# Editing a nanobody against bacterial ribosomal protein bL17

Target, the bacterial large ribosomal subunit protein bL17: MRHQVVPRKFGRSSPHRQAMFRNMVTALLTKEKCETTVQKAKDVKRLTERLITMARNDNLHTRRQAYSYVKDKAAVAKLFKEIGPRYLERKGGYARVVRTRFRNGDAAEMATIELIK

Starting nanobody, numbered sequentially along the chain: QVQLVESGGGLVQAGGSLRLSCAASGSISIFAIMGWYRQAPGKERELVAAIDIGSGGAYYADSVKGRFTISRDNAKNTVYLQMNSLKPEDTAVYYCAARRRYSDDVYWGQGTQVTVSS

Co-folded model of the target and the binder:
Amino acid sequence: MRHQVVPRKFGRSSPHRQAMFRNMVTALLTKEKCETTVQKAKDVKRLTERLITMARNDNLHTRRQAYSYVKDKAAVAKLFKEIGPRYLERKGGYARVVRTRFRNGDAAEMATIELIK
Amino acid sequence: QVQLVESGGGLVQAGGSLRLSCAASGSISIFAIMGWYRQAPGKERELVAAIDIGSGGAYYADSVKGRFTISRDNAKNTVYLQMNSLKPEDTAVYYCAARRRYSDDVYWGQGTQVTVSS
């Protein structure tokens, strides 16, 4: 039985993949823009928007929750002190994915992900 | 329910100062964050400054950093915006906004005009 009916993401992601996404989310919070493959950009967008939702209510619980994922103290500080307040009136949709080009070699579709200003 | 009333707007010369006040009709402790938006003619409304009601942490737009200071007085249920070194590009209607804790409900004031002459 070889062709899997279970989605590729079923089950737990590897530590290496988790670290990759943590680093990309940290970079997005810090620089507010990054480039990656379309599929990774969609995942980074989802994860980053969850963190921004936490930052809408700045308290000890939400800060601990965010820090448990984003290990960079400066990034968490920016998330709560700058990014969260920026979206005072906005509910959801804090980042967008814009398809840009196909990468040479493997022709992967690339996208820019950026925080909404 | 809760009402926000701005005051302190007016006409001022470039380089001058104004202090805006936003008085809430009830306790501001129900809000997670309060802040000031501004809208100039023909432009989109933009966030100027915000303050976390619990922690007192403050956010400022790049265009006003170092010139504007947001603060709160919990006893008076009021948030202030001290505007120093005012420039003609600061001319706008300034709106107080507040968002309730653990909610998407945003309350708005009626706005106060700030005009900075050159």

All structures and binding outcomes here are computed predictions rather than measurements.

## Step 1: I28→L + D52→S + S55→V

If we introduce I28→L + D52→S + S55→V, what we see is tighter predicted binding than in the starting design. In CDR2, the binder's D52 sits near the target's D58, a pairing of like charges that serine removes. V55 rests against target D58 and R63, where the old serine only grazes D58. Position 28, in CDR1, makes no consistent contact with either side chain.

Relief of repulsion and better packing are both plausible causes, but the edits arrive together and none can take the credit alone. All three are carried forward in the reference, the design against which each new step is compared.

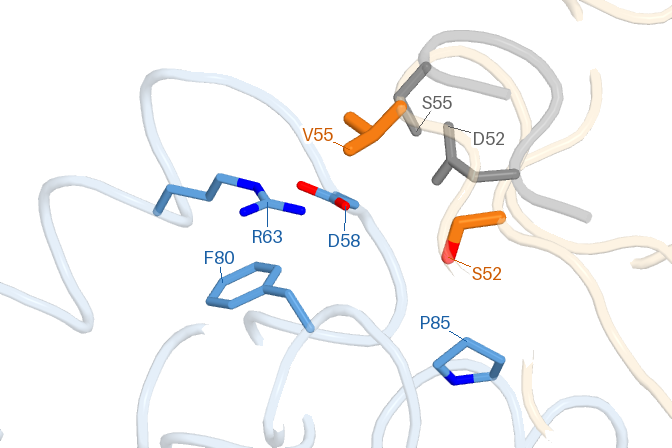
S55→V and D52→S near target D58, R63, F80 and P85, with old side chains in gray, new ones in orange and target residues in blue. Here and below, any dashes link polar atoms that lie close in one sampled model; the text goes by what most predictions agree on, which may be fewer bonds.

## Step 2: A58→W

It would seem that A58→W leaves predicted affinity for the target lower. This CDR2 position forms a backbone-to-backbone hydrogen bond with target K81 both before and after the edit. The large indole ring adds no contact, and the contacts do not explain the loss. The reference keeps A58.

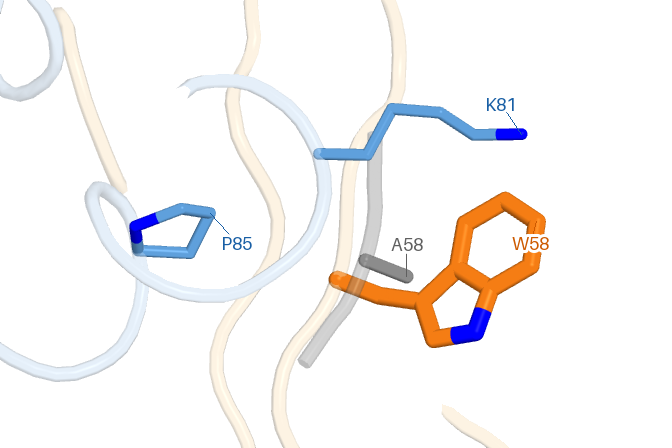
A58→W beside target K81 and P85.

## Step 3: G57→Y + A58→Y + Y59→N

With G57→Y + A58→Y + Y59→N, the modelled hold on the target loosens greatly. The binder's Y57 reaches further than glycine, hydrogen bonding to target R63 and touching F80 and K81. However, Y58 loses the backbone bond to target K81. Asparagine at binder position 59 bonds to the backbone of target E82 and still meets P85, but gives up the tyrosine's packing against E82 and R86.

New hydrogen bonds do not ensure a better interface. Here they may fail to repay a disturbed CDR2 fit, and all three edits are dropped.

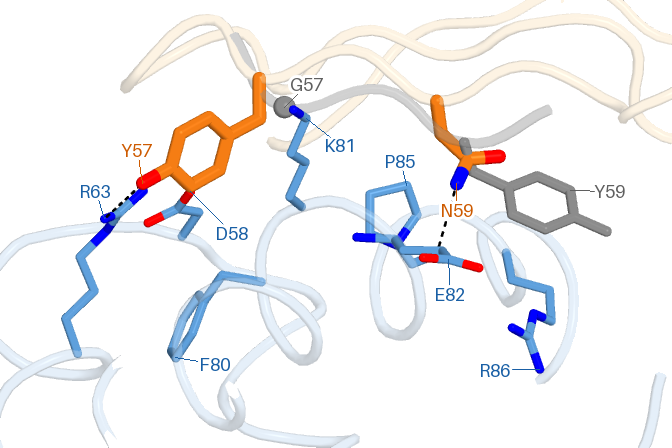
Y59→N and G57→Y near target R63, F80, K81, E82, P85 and R86.

## Step 4: I33→K

In terms of predicted binding, I33→K is a large step backward from the reference. The binder's I33, in CDR1, nestles against target R56, P85 and L88. Lysine keeps these neighbors and adds a hydrogen bond to the backbone of target A55, while binder Y37 loses touch with L88. The likely cost is placing a positive charge in a largely nonpolar spot beside an arginine. I33 stays.

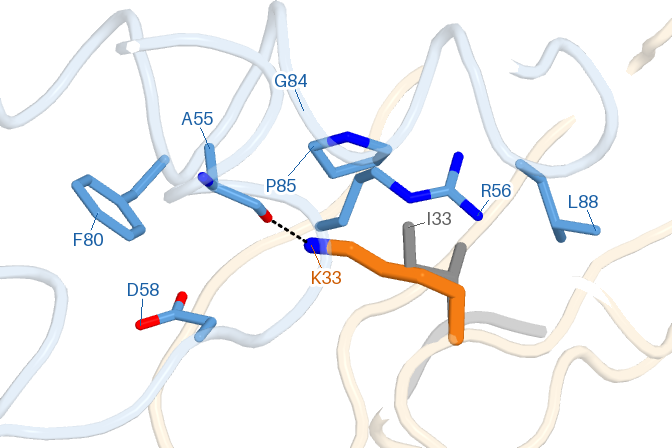
I33→K among target A55, R56, P85 and L88.

## Step 5: A32→Y

If we introduce A32→Y, what we see is far looser predicted binding. The small CDR1 alanine lies against target N57, and with tyrosine the complex has no reliable modelled arrangement. The ring may simply not fit, although there are no trustworthy new contacts to confirm this. A32 stays.

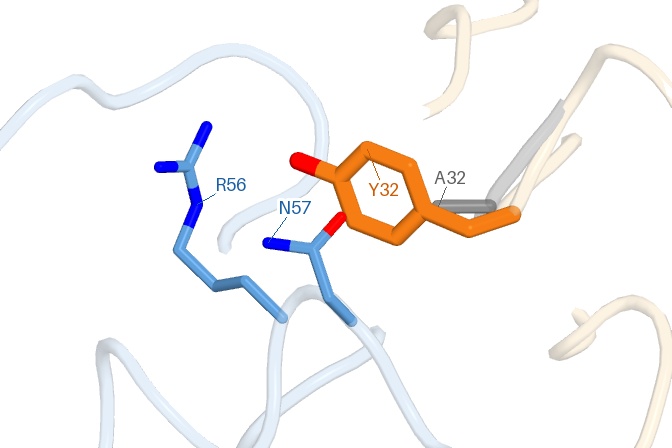
A32→Y near target R56 and N57, with the variant laid onto the earlier design's pose.

## Step 6: V55→K

It would seem that V55→K leaves predicted affinity about where it was. Lysine leans on target D58 and R63 just as valine does, and no salt bridge appears. Its hydrocarbon stem may supply similar packing, with the opposite charges of these two neighbors offsetting each other. The reference retains V55.

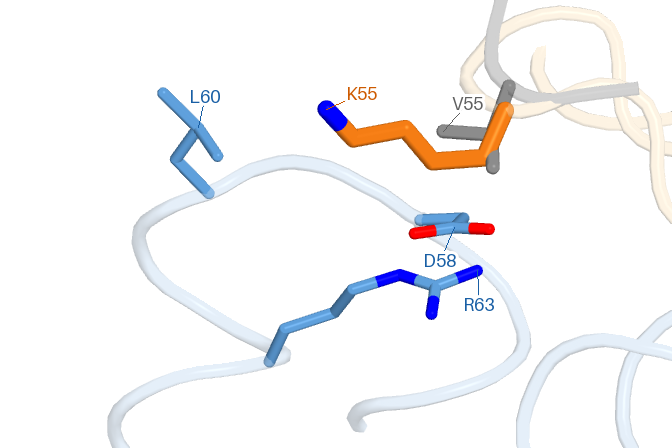
V55→K beside target D58, L60 and R63.

## Step 7: Y59→F

With Y59→F, the computed hold on the target is essentially unchanged. Removing the hydroxyl costs the contact with target E82, but the ring remains against P85 and R86 in the same helix. This suggests that the ring matters more than its polar tip. Y59 is retained.

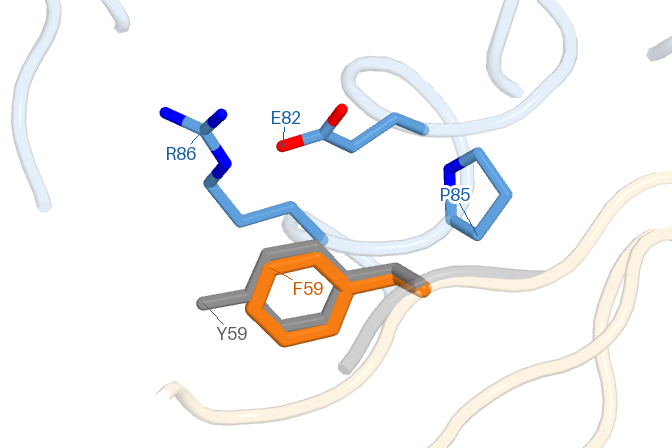
Y59→F against target E82, P85 and R86.

## Step 8: I33→L

In terms of predicted binding, I33→L is a step backward. Leucine still meets target P85 and L88 but no longer reaches R56. Since lysine keeps that contact and fares worse, reaching R56 cannot be the whole story. The site appears to prefer both the nonpolar character and the particular branching of isoleucine, which remains in place.

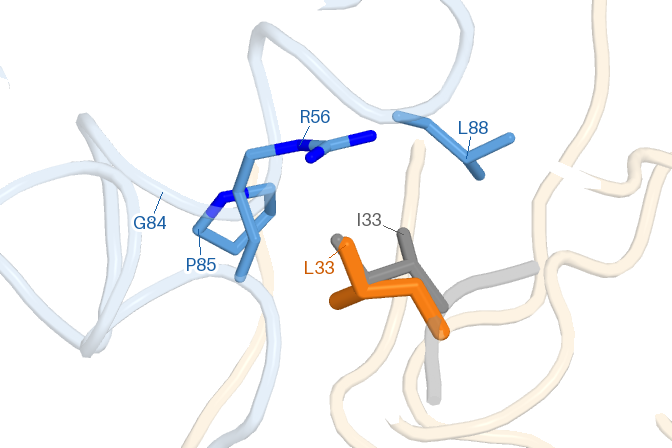
I33→L near target R56, P85 and L88.

## Step 9: G35→S

If we introduce G35→S, what we see is much looser predicted binding. The binder's G35, at the end of CDR1, only brushes target L88, yet the serine variant yields no dependable binding geometry. Glycine may leave necessary room for that leucine or support the binder's local fold. The contacts cannot tell us which, and G35 stays.

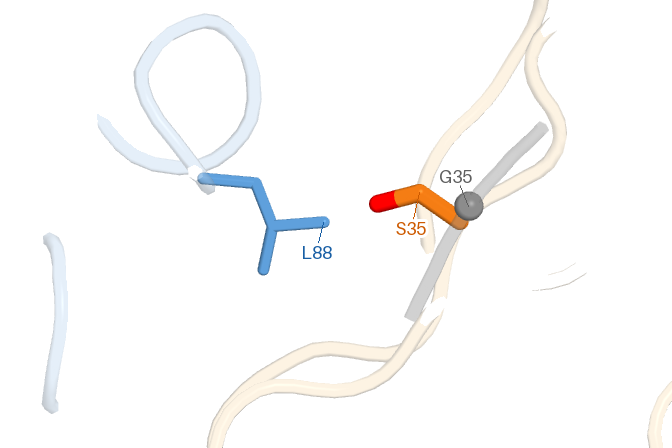
G35→S near target L88.

## Step 10: V106→F

It would seem that V106→F leaves predicted affinity lower. In CDR3, valine touches target L88, and phenylalanine extends this to E89. Nearby, however, binder R99 loses its packing against L88, and binder D104 loses its salt bridge to target R56. The larger ring probably gains its contact by unsettling the rest of the loop, so V106 is kept.

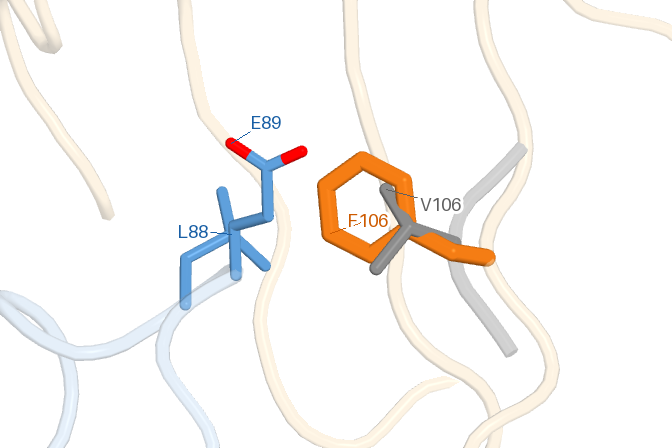
V106→F beside target L88 and E89.

## Step 11: Y102→F

With Y102→F, the modelled hold on the target is about the same. This CDR3 residue keeps its backbone hydrogen bond to target N57 and its packing there, losing only the hydrogen bond to target N59. That bond appears dispensable, perhaps because water can replace it. The reference keeps Y102.

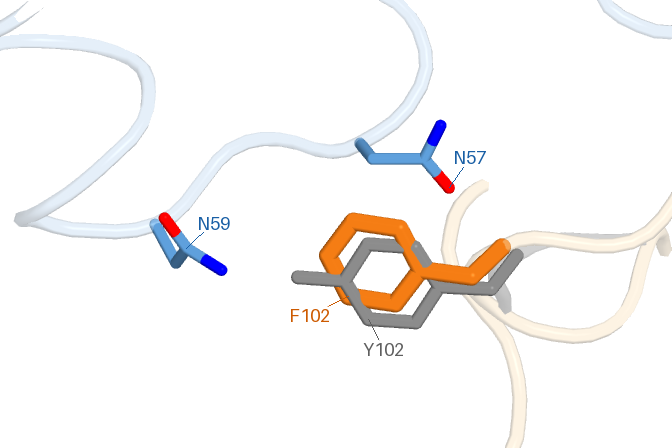
Y102→F next to target N57 and N59.

## Step 12: G35→D + Y59→K + D104→L

In terms of predicted binding, G35→D + Y59→K + D104→L is a major step backward, and the variant cannot be placed on the target with confidence. The edits put a charge near target L88, replace the ring lying against P85 and R86, and remove the carboxylate that pairs with target R56 and K91. Step 9 makes binder position 35 a suspect, but any of the three could contribute. None is kept.

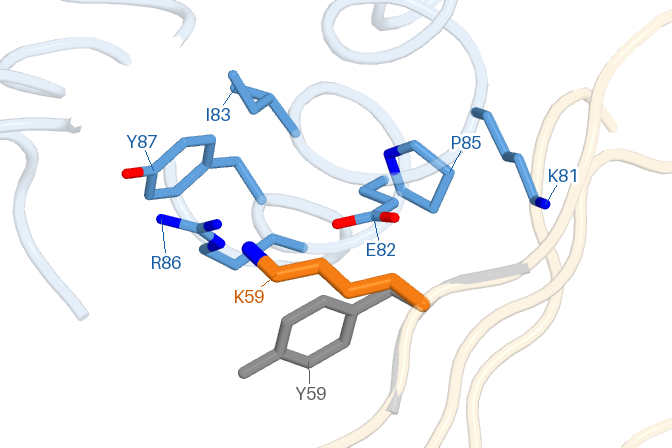
Y59→K near target E82, P85 and R86, with the variant laid onto the earlier design's pose.

## Step 13: G57→S

If we introduce G57→S, what we see is tighter predicted binding. The binder's glycine skims target K81 and P85, whereas serine lies lightly against D58 and R63. Elsewhere, binder Y37 and V106 gain contact with target E89, while binder I33, A50 and Y59 lose contact with target R56, P85 and R86, respectively.

This pattern suggests a small resettling of the whole binder, and no single contact explains the gain. S57 joins the reference.

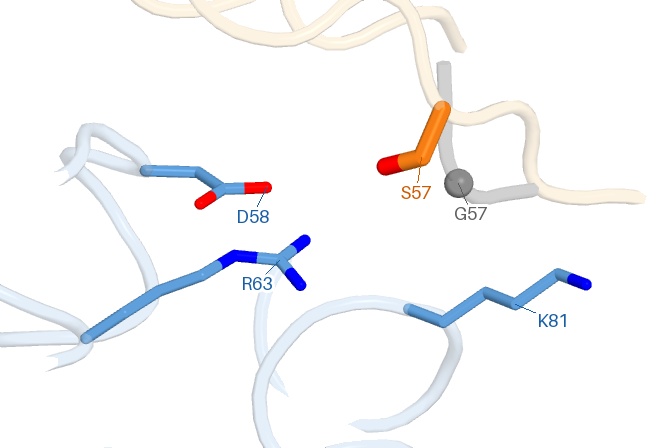
G57→S near target D58, R63 and K81.

## Step 14: S52→L + R99→I + V106→I

It would seem that S52→L + R99→I + V106→I leaves predicted affinity far lower, with no credible model of the complex. In the reference, binder S52 hydrogen bonds to target D58, R99 bonds to the backbone of target R56 and L88, and V106 touches target E89. Leucine and isoleucine side chains cannot make those hydrogen bonds. That is a likely cause, though the edits are not tested separately, and all are dropped.

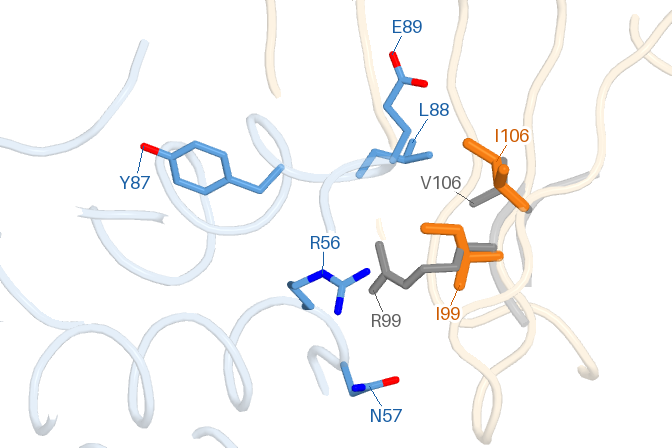
R99→I and V106→I near target R56, N57, L88 and E89, with the variant laid onto the earlier design's pose.

## Step 15: A58→T

With A58→T, the computed hold on the target is effectively unchanged. In the current reference, binder A58 has only a glancing contact with target K81, and threonine does the same. Together with step 2, this suggests that the position tolerates a small side chain better than a bulky one. A58 is retained.

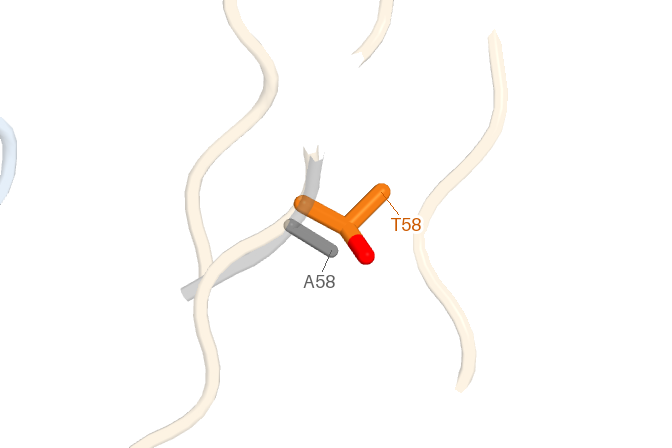
A58→T, with no target residue close enough to be drawn.

## Step 16: R101→M

In terms of predicted binding, R101→M is an improvement over the reference. The CDR3 arginine hardly reaches target N57, whereas methionine settles against it. Binder R99 also gains a hydrogen bond to N57, although binder A32 and L47 lose contact with target N57 and R86, respectively. A neutral, flexible side chain may fit better here, and shedding a positive charge near target R56 may also help. M101 is carried forward.

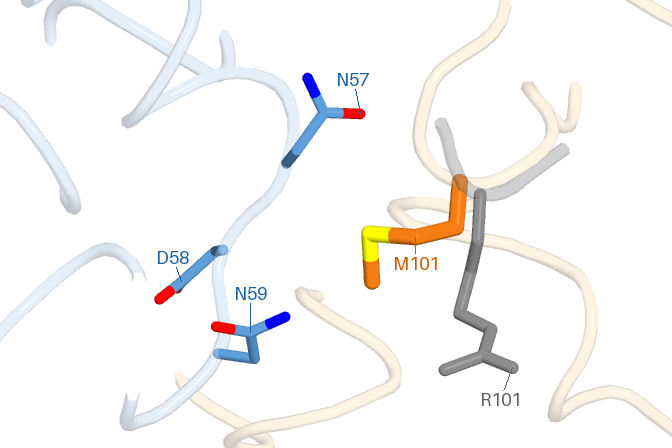
R101→M beside target N57, D58 and N59.

## The resulting design

The best design carries I28→L + D52→S + S55→V + G57→S + R101→M. It is predicted to bind far better than the starting nanobody, and its interface is modelled with confidence.

Final sequence: QVQLVESGGGLVQAGGSLRLSCAASGSLSIFAIMGWYRQAPGKERELVAAISIGVGSAYYADSVKGRFTISRDNAKNTVYLQMNSLKPEDTAVYYCAARRMYSDDVYWGQGTQVTVSS

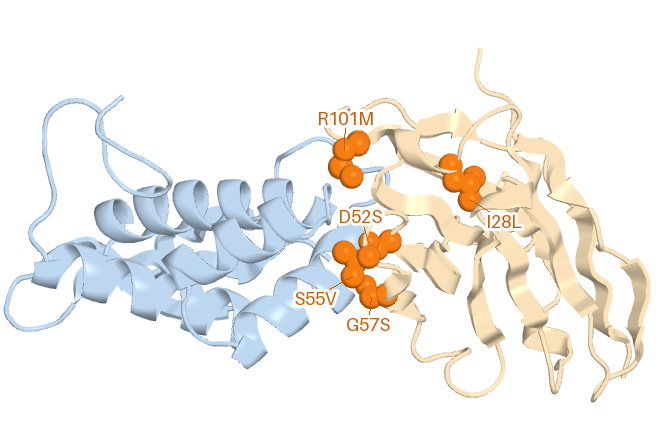
The whole final complex, with the target in pale blue, the binder in pale orange and side chains that differ from the start as orange spheres.

## What this target wants from a binder

Around target P85 and L88, the predictions favor close nonpolar packing: isoleucine at binder position 33, an aromatic ring at 59, and glycine at 35. The binder's framework supports the neighboring target E89 with Y37, W108 and a salt bridge from R45, alongside V106 from CDR3.

Near target D58 and R63, the favored CDR2 has serines at 52 and 57, which hydrogen bond to those respective residues in the final model. Valine or lysine serves at 55, and alanine or threonine at 58.

At target R56 and N57, the predictions favor methionine at binder position 101 and an aromatic residue at 102, with or without its hydroxyl. R99, with its bonds to the target backbone, and D104, with its salt bridge to R56, appear worth keeping, although each is replaced only in combination with other edits.

The predictions disfavor large rings at binder positions 32, 58 and 106, lysine or leucine at 33, and even a small polar side chain at 35. An acid at 52, facing target D58, is probably also best avoided. Across this interface, they favor side chains that fit the existing arrangement over those that add a contact at their neighbors' expense.